User: The target is a PKD domain-containing protein from an Acidobacteriota bacterium, and the binder is a nanobody. Residues are numbered straight along each chain as shown, not by an antibody scheme.

Target sequence: MRHSWPPTGSIDSPSGNVMILAGQSVSFSGSGTDPDGAITAYSWSFPGGEPESSNVAMPGEVTYSTPGTFVATFTVSDDAGITDPTPPTRAIIVLPVPCLILCNPF
Starting nanobody: QVQLQESGGGLVQPGGSLRLSCIASGRIESVDLLGWFRQVPGKERTFVSGIMWEDDDTYYVNSVKGRFTISRDRAKNTVYLQMNSLKPEDTAVYYCAAIGEQIASYYWGQGTQVTVSS

Predicted complex (target, then binder):
């Protein structure tokens, strides 16, 4: 039995908070480290996004169709069942599509 | 409402620089973000850069990161776009935009032409 250190997750892409137009996508990738174990689980939460979640380190593109500010969260867990106590986040600011002629067809 | 007036466009050679300015007036307390969009004839306006009015957080489309810098002067209600290392694909009409928290609350300037050509 040994003292178990918690794992640490990192969001590699995007490298900071982002601003996009509604209908555009953000490409996500993450990584984790554990000083005394191995990373065995990944968890993404993408409120407002499609998909709304993922369990792989590199989920790729997430599409945001609704204007608003959304917070993506990346959480890693190790083989001892310990979860990152401070999961990294990214704010996704989704702007409405600018419309000069016709935003709504009706 | 909010009125926006752009200036600083022009003709420049590739690799050159321009600085755009946008002066905001009117009910600017309702604005969350000021920024720049650009439009090539026959295409929709696309986002270039924005600055959040309250905390000065800045945002850029990937194609301009490292080349363009948005900034502002709070005393003058002015937003600037410093455009360096200009490329022919940066040629467009540049519009200043103001966005409130309400959807479809865009306010636009009249636009300023930027042309990057040999």
């Amino acid at each position: 039995m040994r003292h178990s250190w918690p794992p640490t997750g990192s969001i590699d892409s995007p490298s900071g908070n982002v601003m996009i137009l509604a209908g555009q996508s953000v490409s996500f990738s993450g990584s984790g480290t554990d000083p005394d174990g191995a990373i065995t689980a990944y968890s993404w939460s993408f409120p407002g996004g499609e998909p709304e979640s993922s369990n792989v380190a590199m989920p790729g593109e997430v599409t945001y169709s609704t204007p608003g500010t959304f917070v993506a969260t990346f959480t890693v867990s190790d083989d001892a069942g310990i979860t990152d106590p401070t999961p990294p986040t990214r704010a996704i600011i989704v702007l409405p599509v600018p419309c000069l002629i016709l935003c709504n067809p009706f | 409402q909010v009125q926006l007036q752009e200036s600083g466009g022009g003709l420049v050679q590739p690799g050159g620089s321009l600085r755009l300015s946008c002066i905001a007036s009117g009910r600017i307390e309702s604005v969350d973000l000021l920024g720049w969009f650009r439009q090539v004839p026959g295409k929709e306006r696309t986002f270039v850069s924005g600055i959040m009015w309250e905390d000065d957080d800045t945002y850029y489309v990937n194609s301009v990161k490292g080349r363009f810098t948005i900034s502002r002067d709070r005393a003058k209600n002015t937003v600037y776009l410093q455009m360096n290392s200009l490329k022919p694909e940066d040629t467009a009409v540049y519009y200043c935009a103001a966005i409130g928290e309400q959807i479809a609350s865009y306010y636009w300037g009249q636009g300023t032409q930027v042309t990057v050509s040999s």

All structures and outcomes discussed here are computed by a structure prediction model, and no experiment has tested them.

The first swap is S105K, in CDR3 of the nanobody. What does S105 do beforehand, and what does lysine change?

Model: S105 has no lasting contact with the target, so the swap replaces a small polar side chain with a long, positively charged one at a spot that isn't gripping anything. It is predicted to be helpful, and K105 is carried into the baseline. Yet K105 doesn't settle on the target either. The one new contact is made by a neighbour, the nanobody's I103, which now rests against the target's G68. The contacts don't really explain the gain.

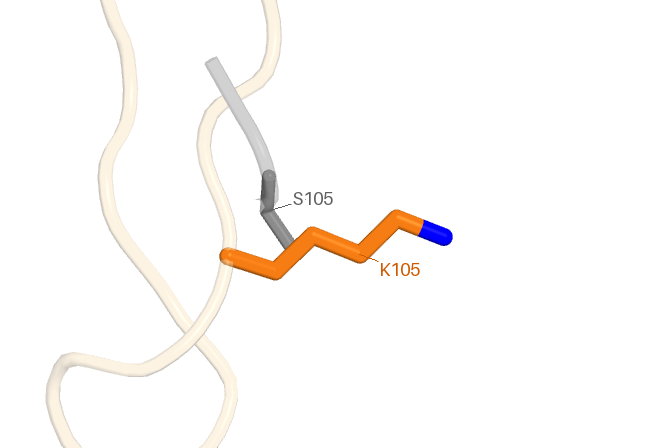
In close-ups the old side chain is gray, the new one orange and the target's residues blue; around S105K, no target residue is close enough to be drawn. The close-ups each come from a single predicted structure, whose polar contacts are dashed; only those that persist from model to model count as bonds in the text.

User: Next door in CDR3, take A104E on the K105 baseline. What is A104 touching?

Model: Very little: it just grazes P96, in a loop of the target. With glutamate there, predicted binding is weaker, so the baseline keeps A104. E104 only grazes P96 as well, while elsewhere the nanobody's F37 picks up the target's L21 and I99 picks up L95. Those additions don't rescue the design. One plausible reason is that a negative charge gains little from sitting beside a nonpolar proline.

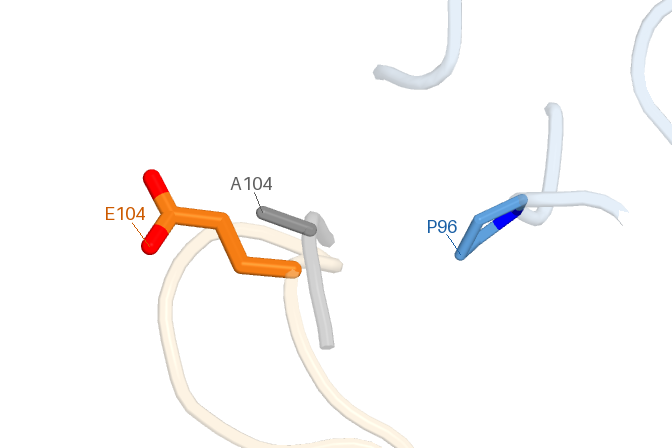
Close-up of A104E beside the target's P96.

User: Now a double swap, L33F with G50S. L33 is in CDR1 and G50 in CDR2. What do they contribute?

Model: L33 packs against M19, on a strand of the target, and G50 only skims that same methionine. Together the two swaps are predicted to be harmful, and neither is kept. F33 loses its hold on M19, while S50 gains one. Further along, the nanobody's F47 lets go of the target's L95 and I103 lets go of G68, though F37 reaches L21 and I99 reaches L95. Phenylalanine may be too bulky for the space leucine fills, but with two swaps made at once the blame can't be assigned.

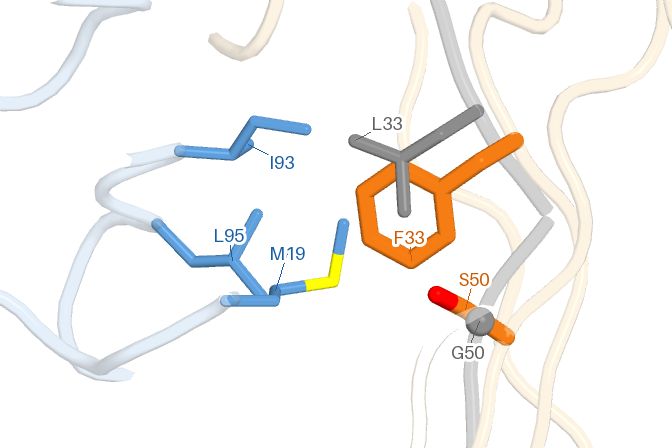
Close-up of L33F and G50S near the target's M19, I93 and L95.

User: Y59V is a single swap in CDR2. What does the tyrosine hold?

Model: A good deal. Y59 packs against four target residues: N17 in a loop, V18 and M19 on the strand that follows, and I93 on another strand. Replacing it with valine is predicted to be very harmful, and the baseline keeps Y59. The model no longer places the nanobody with any confidence, so there are no new contacts to read. Valine is nonpolar but much smaller and has no ring, so it probably can't cover the same ground.

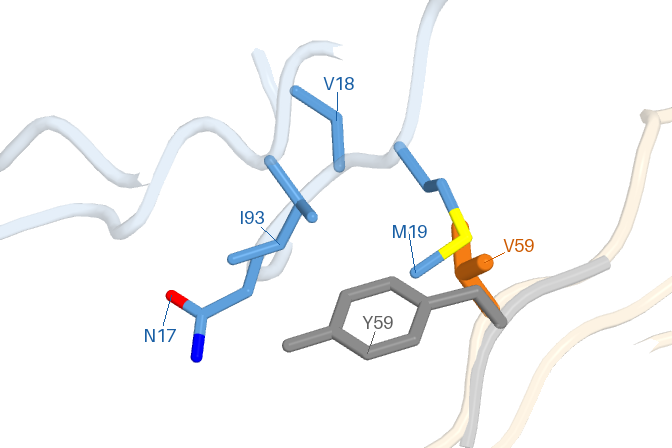
Y59V laid onto the baseline's pose, near the target's N17, V18, M19 and I93.

User: And Y106R, in CDR3?

Model: Y106 packs on the target's P96 and P98, and its side chain also hydrogen-bonds to the backbone of P96. With arginine in its place, the modelled interface deteriorates badly, and Y106 stays. No trustworthy placement comes out of the prediction, so what R106 would touch is unknown. Arginine can form hydrogen bonds, but it is charged and lacks the aromatic ring, which likely suits a pair of prolines better.

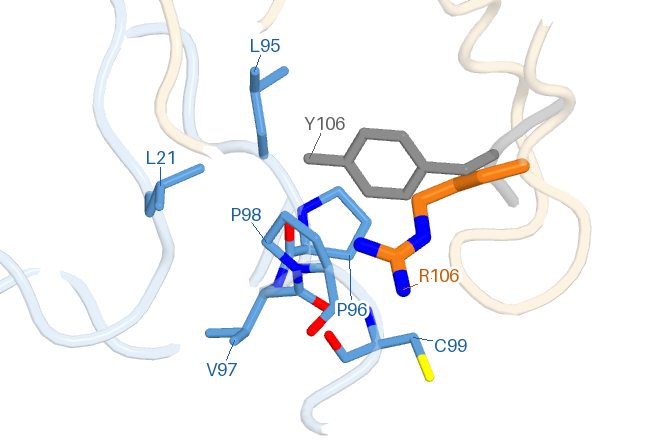
Y106R laid onto the baseline's pose, near the target's L21, L95, P96, V97, P98 and C99.

User: Back in CDR1, what if L33, the residue packed on the target's M19, becomes glycine: L33G?

Model: Predicted binding is weaker, so leucine remains. G33 has no lasting contact with the target. Some neighbours do move in: the nanobody's M52 packs on M19, and I99 packs on L95 and P96. Even so, the design loses out overall. Glycine has no side chain to fill the space, and the new contacts apparently don't make up for that.

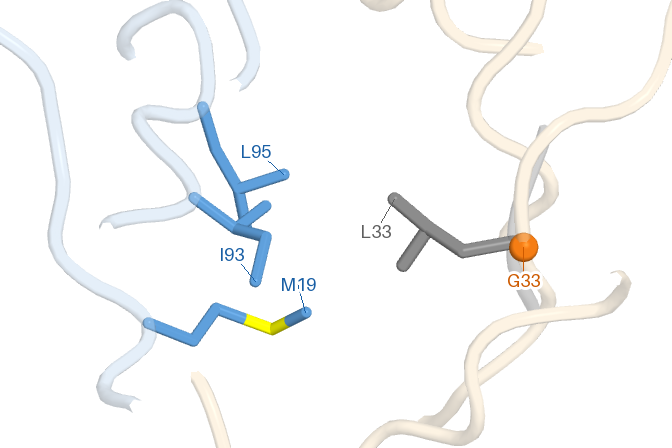
Close-up of L33G near the target's M19, I93 and L95.

User: The same position can take a charge instead: L33E. How does that compare, given leucine's contact with M19?

Model: It is predicted to be far more damaging than a modest loss, with a large drop against the baseline, which keeps L33. The model can't settle on a binding arrangement, so E33 has no contacts to report. The likely reason is simple: a negatively charged side chain is a poor replacement for a greasy one that faces a methionine.

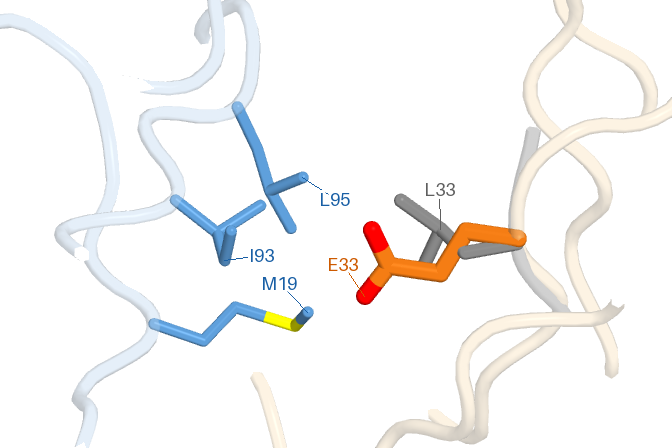
L33E laid onto the baseline's pose, near the target's M19, I93 and L95.

User: D57L goes the other way, from charged to greasy, in CDR2. What is D57 near?

Model: It lightly touches N17, the polar loop residue of the target that Y59 also packs on. The swap is predicted to be harmful, and D57 is retained. L57 makes no steady contact with the target, so even that light touch disappears. A polar asparagine offers little to a nonpolar leucine, which may be part of the reason, though so slight a contact explains only so much.

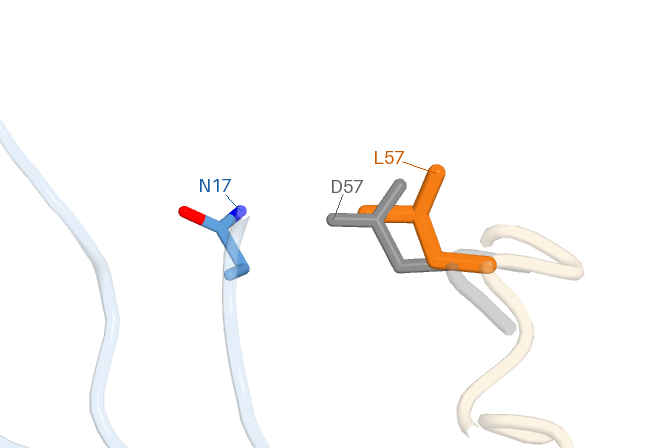
Close-up of D57L near the target's N17.

User: Next, two swaps together: Y59R in CDR2 and A104Y in CDR3. What is at stake?

Model: Y59 holds N17, V18, M19 and I93 of the target, whereas A104 merely grazes P96. The pair is predicted to be very harmful, and neither swap enters the baseline. Again the nanobody has no reliable placement, so the contacts of R59 and Y104 can't be read. Putting a positive charge where Y59 meets nonpolar V18, M19 and I93 could well be costly, but the pair doesn't show how much A104Y adds or subtracts.

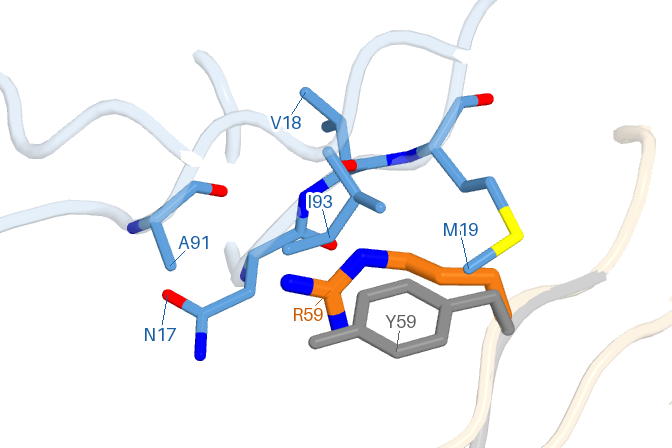
Y59R laid onto the baseline's pose, near the target's N17, V18, M19, A91 and I93.

User: Y106V tries a small nonpolar residue where the tyrosine packs on P96 and P98 and bonds to the backbone of P96. Does being greasy suffice?

Model: Not according to the model. Predicted binding is much weaker, and the baseline holds on to Y106. The complex isn't modelled confidently enough to say what V106 touches. Valine is nonpolar, like the prolines, but it has neither the ring nor a side chain able to hydrogen-bond, so both parts of the tyrosine's role are probably lost.

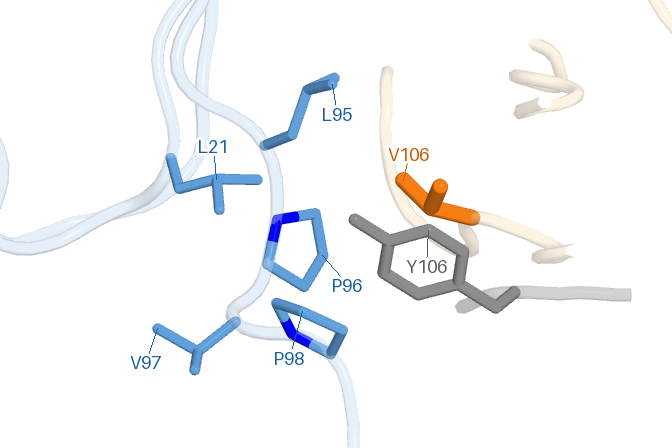
Close-up of Y106V near the target's L21, L95, P96, V97 and P98.

User: Isoleucine is larger than valine. Does Y106I fare any differently against those same contacts with P96 and P98?

Model: It is also predicted to be very harmful, so tyrosine stays once more. There is no dependable pose from which to read contacts for I106. The extra bulk doesn't bring the design back near the baseline, which fits the idea that the ring and the hydrogen bond matter here, and not greasiness alone.

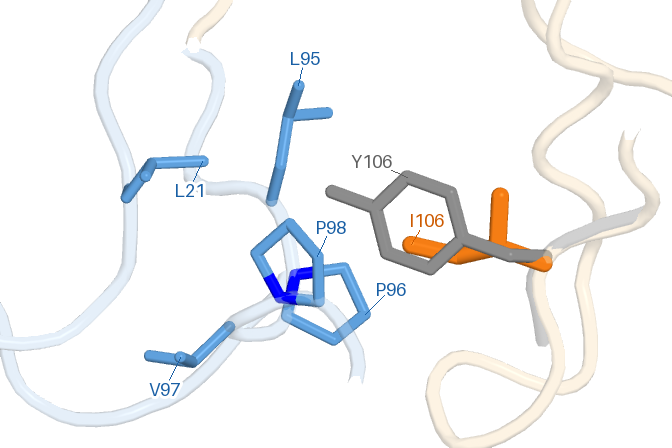
Y106I laid onto the baseline's pose, near the target's L21, L95, P96, V97 and P98.

User: Another pair is Y59N with A104G. Y59 packs on N17, V18, M19 and I93, and A104 brushes P96. What happens?

Model: The modelled interface deteriorates severely, and both original residues are kept. The prediction gives no clear position for the nanobody, so nothing can be said about new contacts. Asparagine is small and polar, and it probably covers the nonpolar part of that patch poorly. A104G could also contribute, since the two swaps aren't separated.

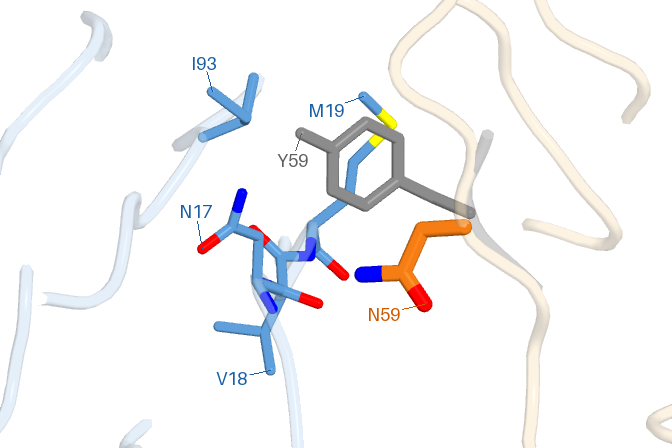
Y59N laid onto the baseline's pose, near the target's N17, V18, M19 and I93.

User: Now L33V in CDR1, together with W53T in CDR2. What do the old residues do?

Model: L33 packs on the target's M19, while W53 has no steady contact with the target. This pair is predicted to be helpful, and both swaps join K105 in the baseline. V33 still packs on M19, and T53, like the tryptophan before it, touches nothing steadily. The nanobody's F37 now also packs on L21, and M52 on M19. Valine stays nonpolar while taking up less room, which may suit the site, but the share of the gain due to W53T is unknown.

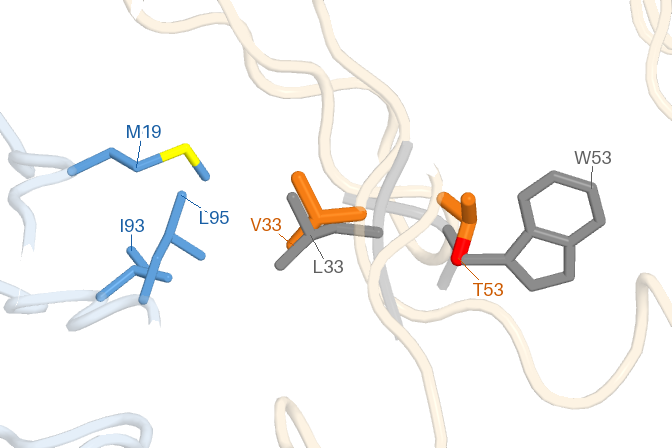
Close-up of L33V and W53T near the target's M19, I93 and L95.

User: On that new baseline, consider M52E in CDR2 with I99V in CDR3.

Model: M52 packs on the target's M19 and I93, and I99 just skims P96. The two swaps are predicted to be harmless: the design comes out about level with the baseline, which is left unchanged. E52 keeps I93 but gives up M19, while V99 packs on both L95 and P96. The loss at one position may offset the gain at the other, though the pair alone can't prove it.

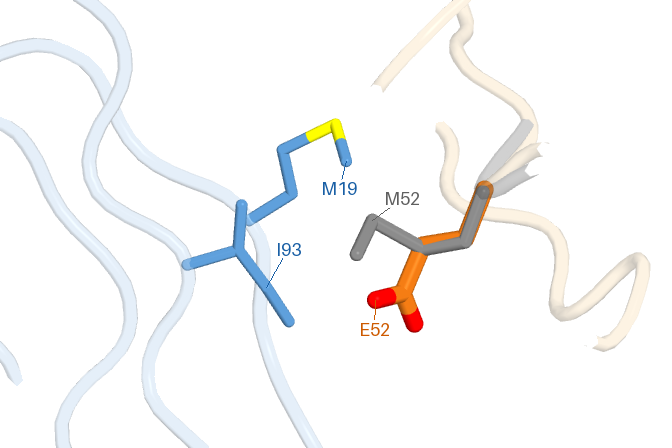
Close-up of M52E near the target's M19 and I93.

User: Next comes I103T with Y106R, both in CDR3. What do those two residues hold?

Model: I103 packs on G68 and L95 of the target, and Y106 has its packing on P96 and P98 plus the hydrogen bond to the backbone of P96. Together the swaps are predicted to be very harmful, and the baseline keeps both residues. The nanobody's placement is too uncertain to give new contacts. Y106R was just as ruinous by itself on the earlier baseline, so this result says little about I103T.

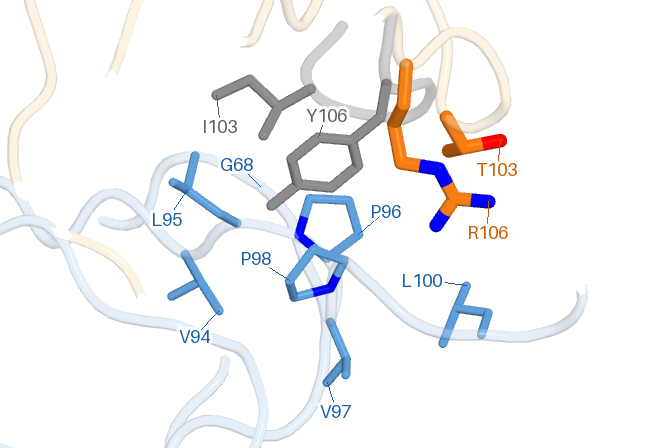
I103T and Y106R laid onto the baseline's pose, near the target's G68, V94, L95, P96, V97, P98 and L100.

User: And Y59F with Y106R? Phenylalanine at least keeps a ring at 59.

Model: It does, and Y59 is the residue on N17, V18, M19 and I93, while Y106 sits on P96 and P98. Still, predicted binding is far weaker, and neither swap is adopted. No confident arrangement emerges, so the contacts of F59 and R106 remain unknown. The charged R106 is again a likely culprit, and whether F59 would be tolerated alone is left open.

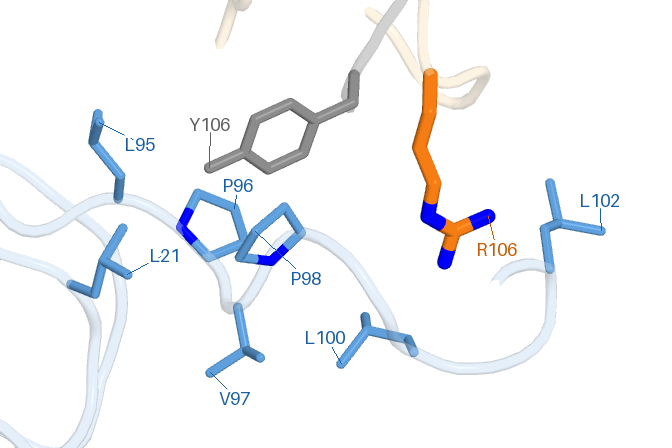
Y106R, from the design that also carries Y59F, laid onto the baseline's pose near the target's L21, L95, P96, V97, P98, L100 and L102.

User: Which design is best overall, then?

Model: The one combining S105K, L33V and W53T. It is predicted to be far better than the starting nanobody, though its modelled interface is only moderately confident.

Best design: QVQLQESGGGLVQPGGSLRLSCIASGRIESVDVLGWFRQVPGKERTFVSGIMTEDDDTYYVNSVKGRFTISRDRAKNTVYLQMNSLKPEDTAVYYCAAIGEQIAKYYWGQGTQVTVSS

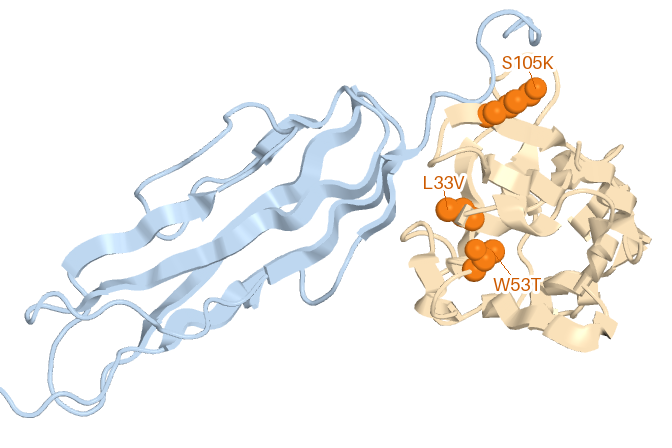
The whole complex, with the target in pale blue, the nanobody in pale orange and the side chains that differ from the start as orange spheres.

User: What does this target want from a binder?

Model: The predictions favor a mostly nonpolar surface, laid over the target's M19, I93 and L95 and continuing to P96 and P98, with two tyrosines at its heart.

Y106 is the clearest case. Arginine, valine and isoleucine each fail badly there on their own, so the advice is to keep an aromatic side chain that can also hydrogen-bond to the backbone of P96. Y59 comes next. Valine alone is very harmful, and the arginine and asparagine versions fail too, though always alongside a change at A104. A large aromatic residue looks safest, with phenylalanine unsettled.

Position 33 favors a modest nonpolar side chain facing M19. Leucine works and valine may work better, although valine arrived with W53T. Glycine is too little, glutamate is far worse, and phenylalanine did poorly in company with G50S. Around these, the nanobody's F37, F47, I103 and W108 add nonpolar contacts, but none of them was tested alone. M52 seems more forgiving, since glutamate there, paired with I99V, cost nothing overall.

At the edges, D57 is better left alone than made greasy, and A104 is better not made into glutamate. K105 is worth keeping, even though its contacts don't say why. Above all, the predictions warn against putting a charge at 33 or 106, or shrinking the tyrosine at 59.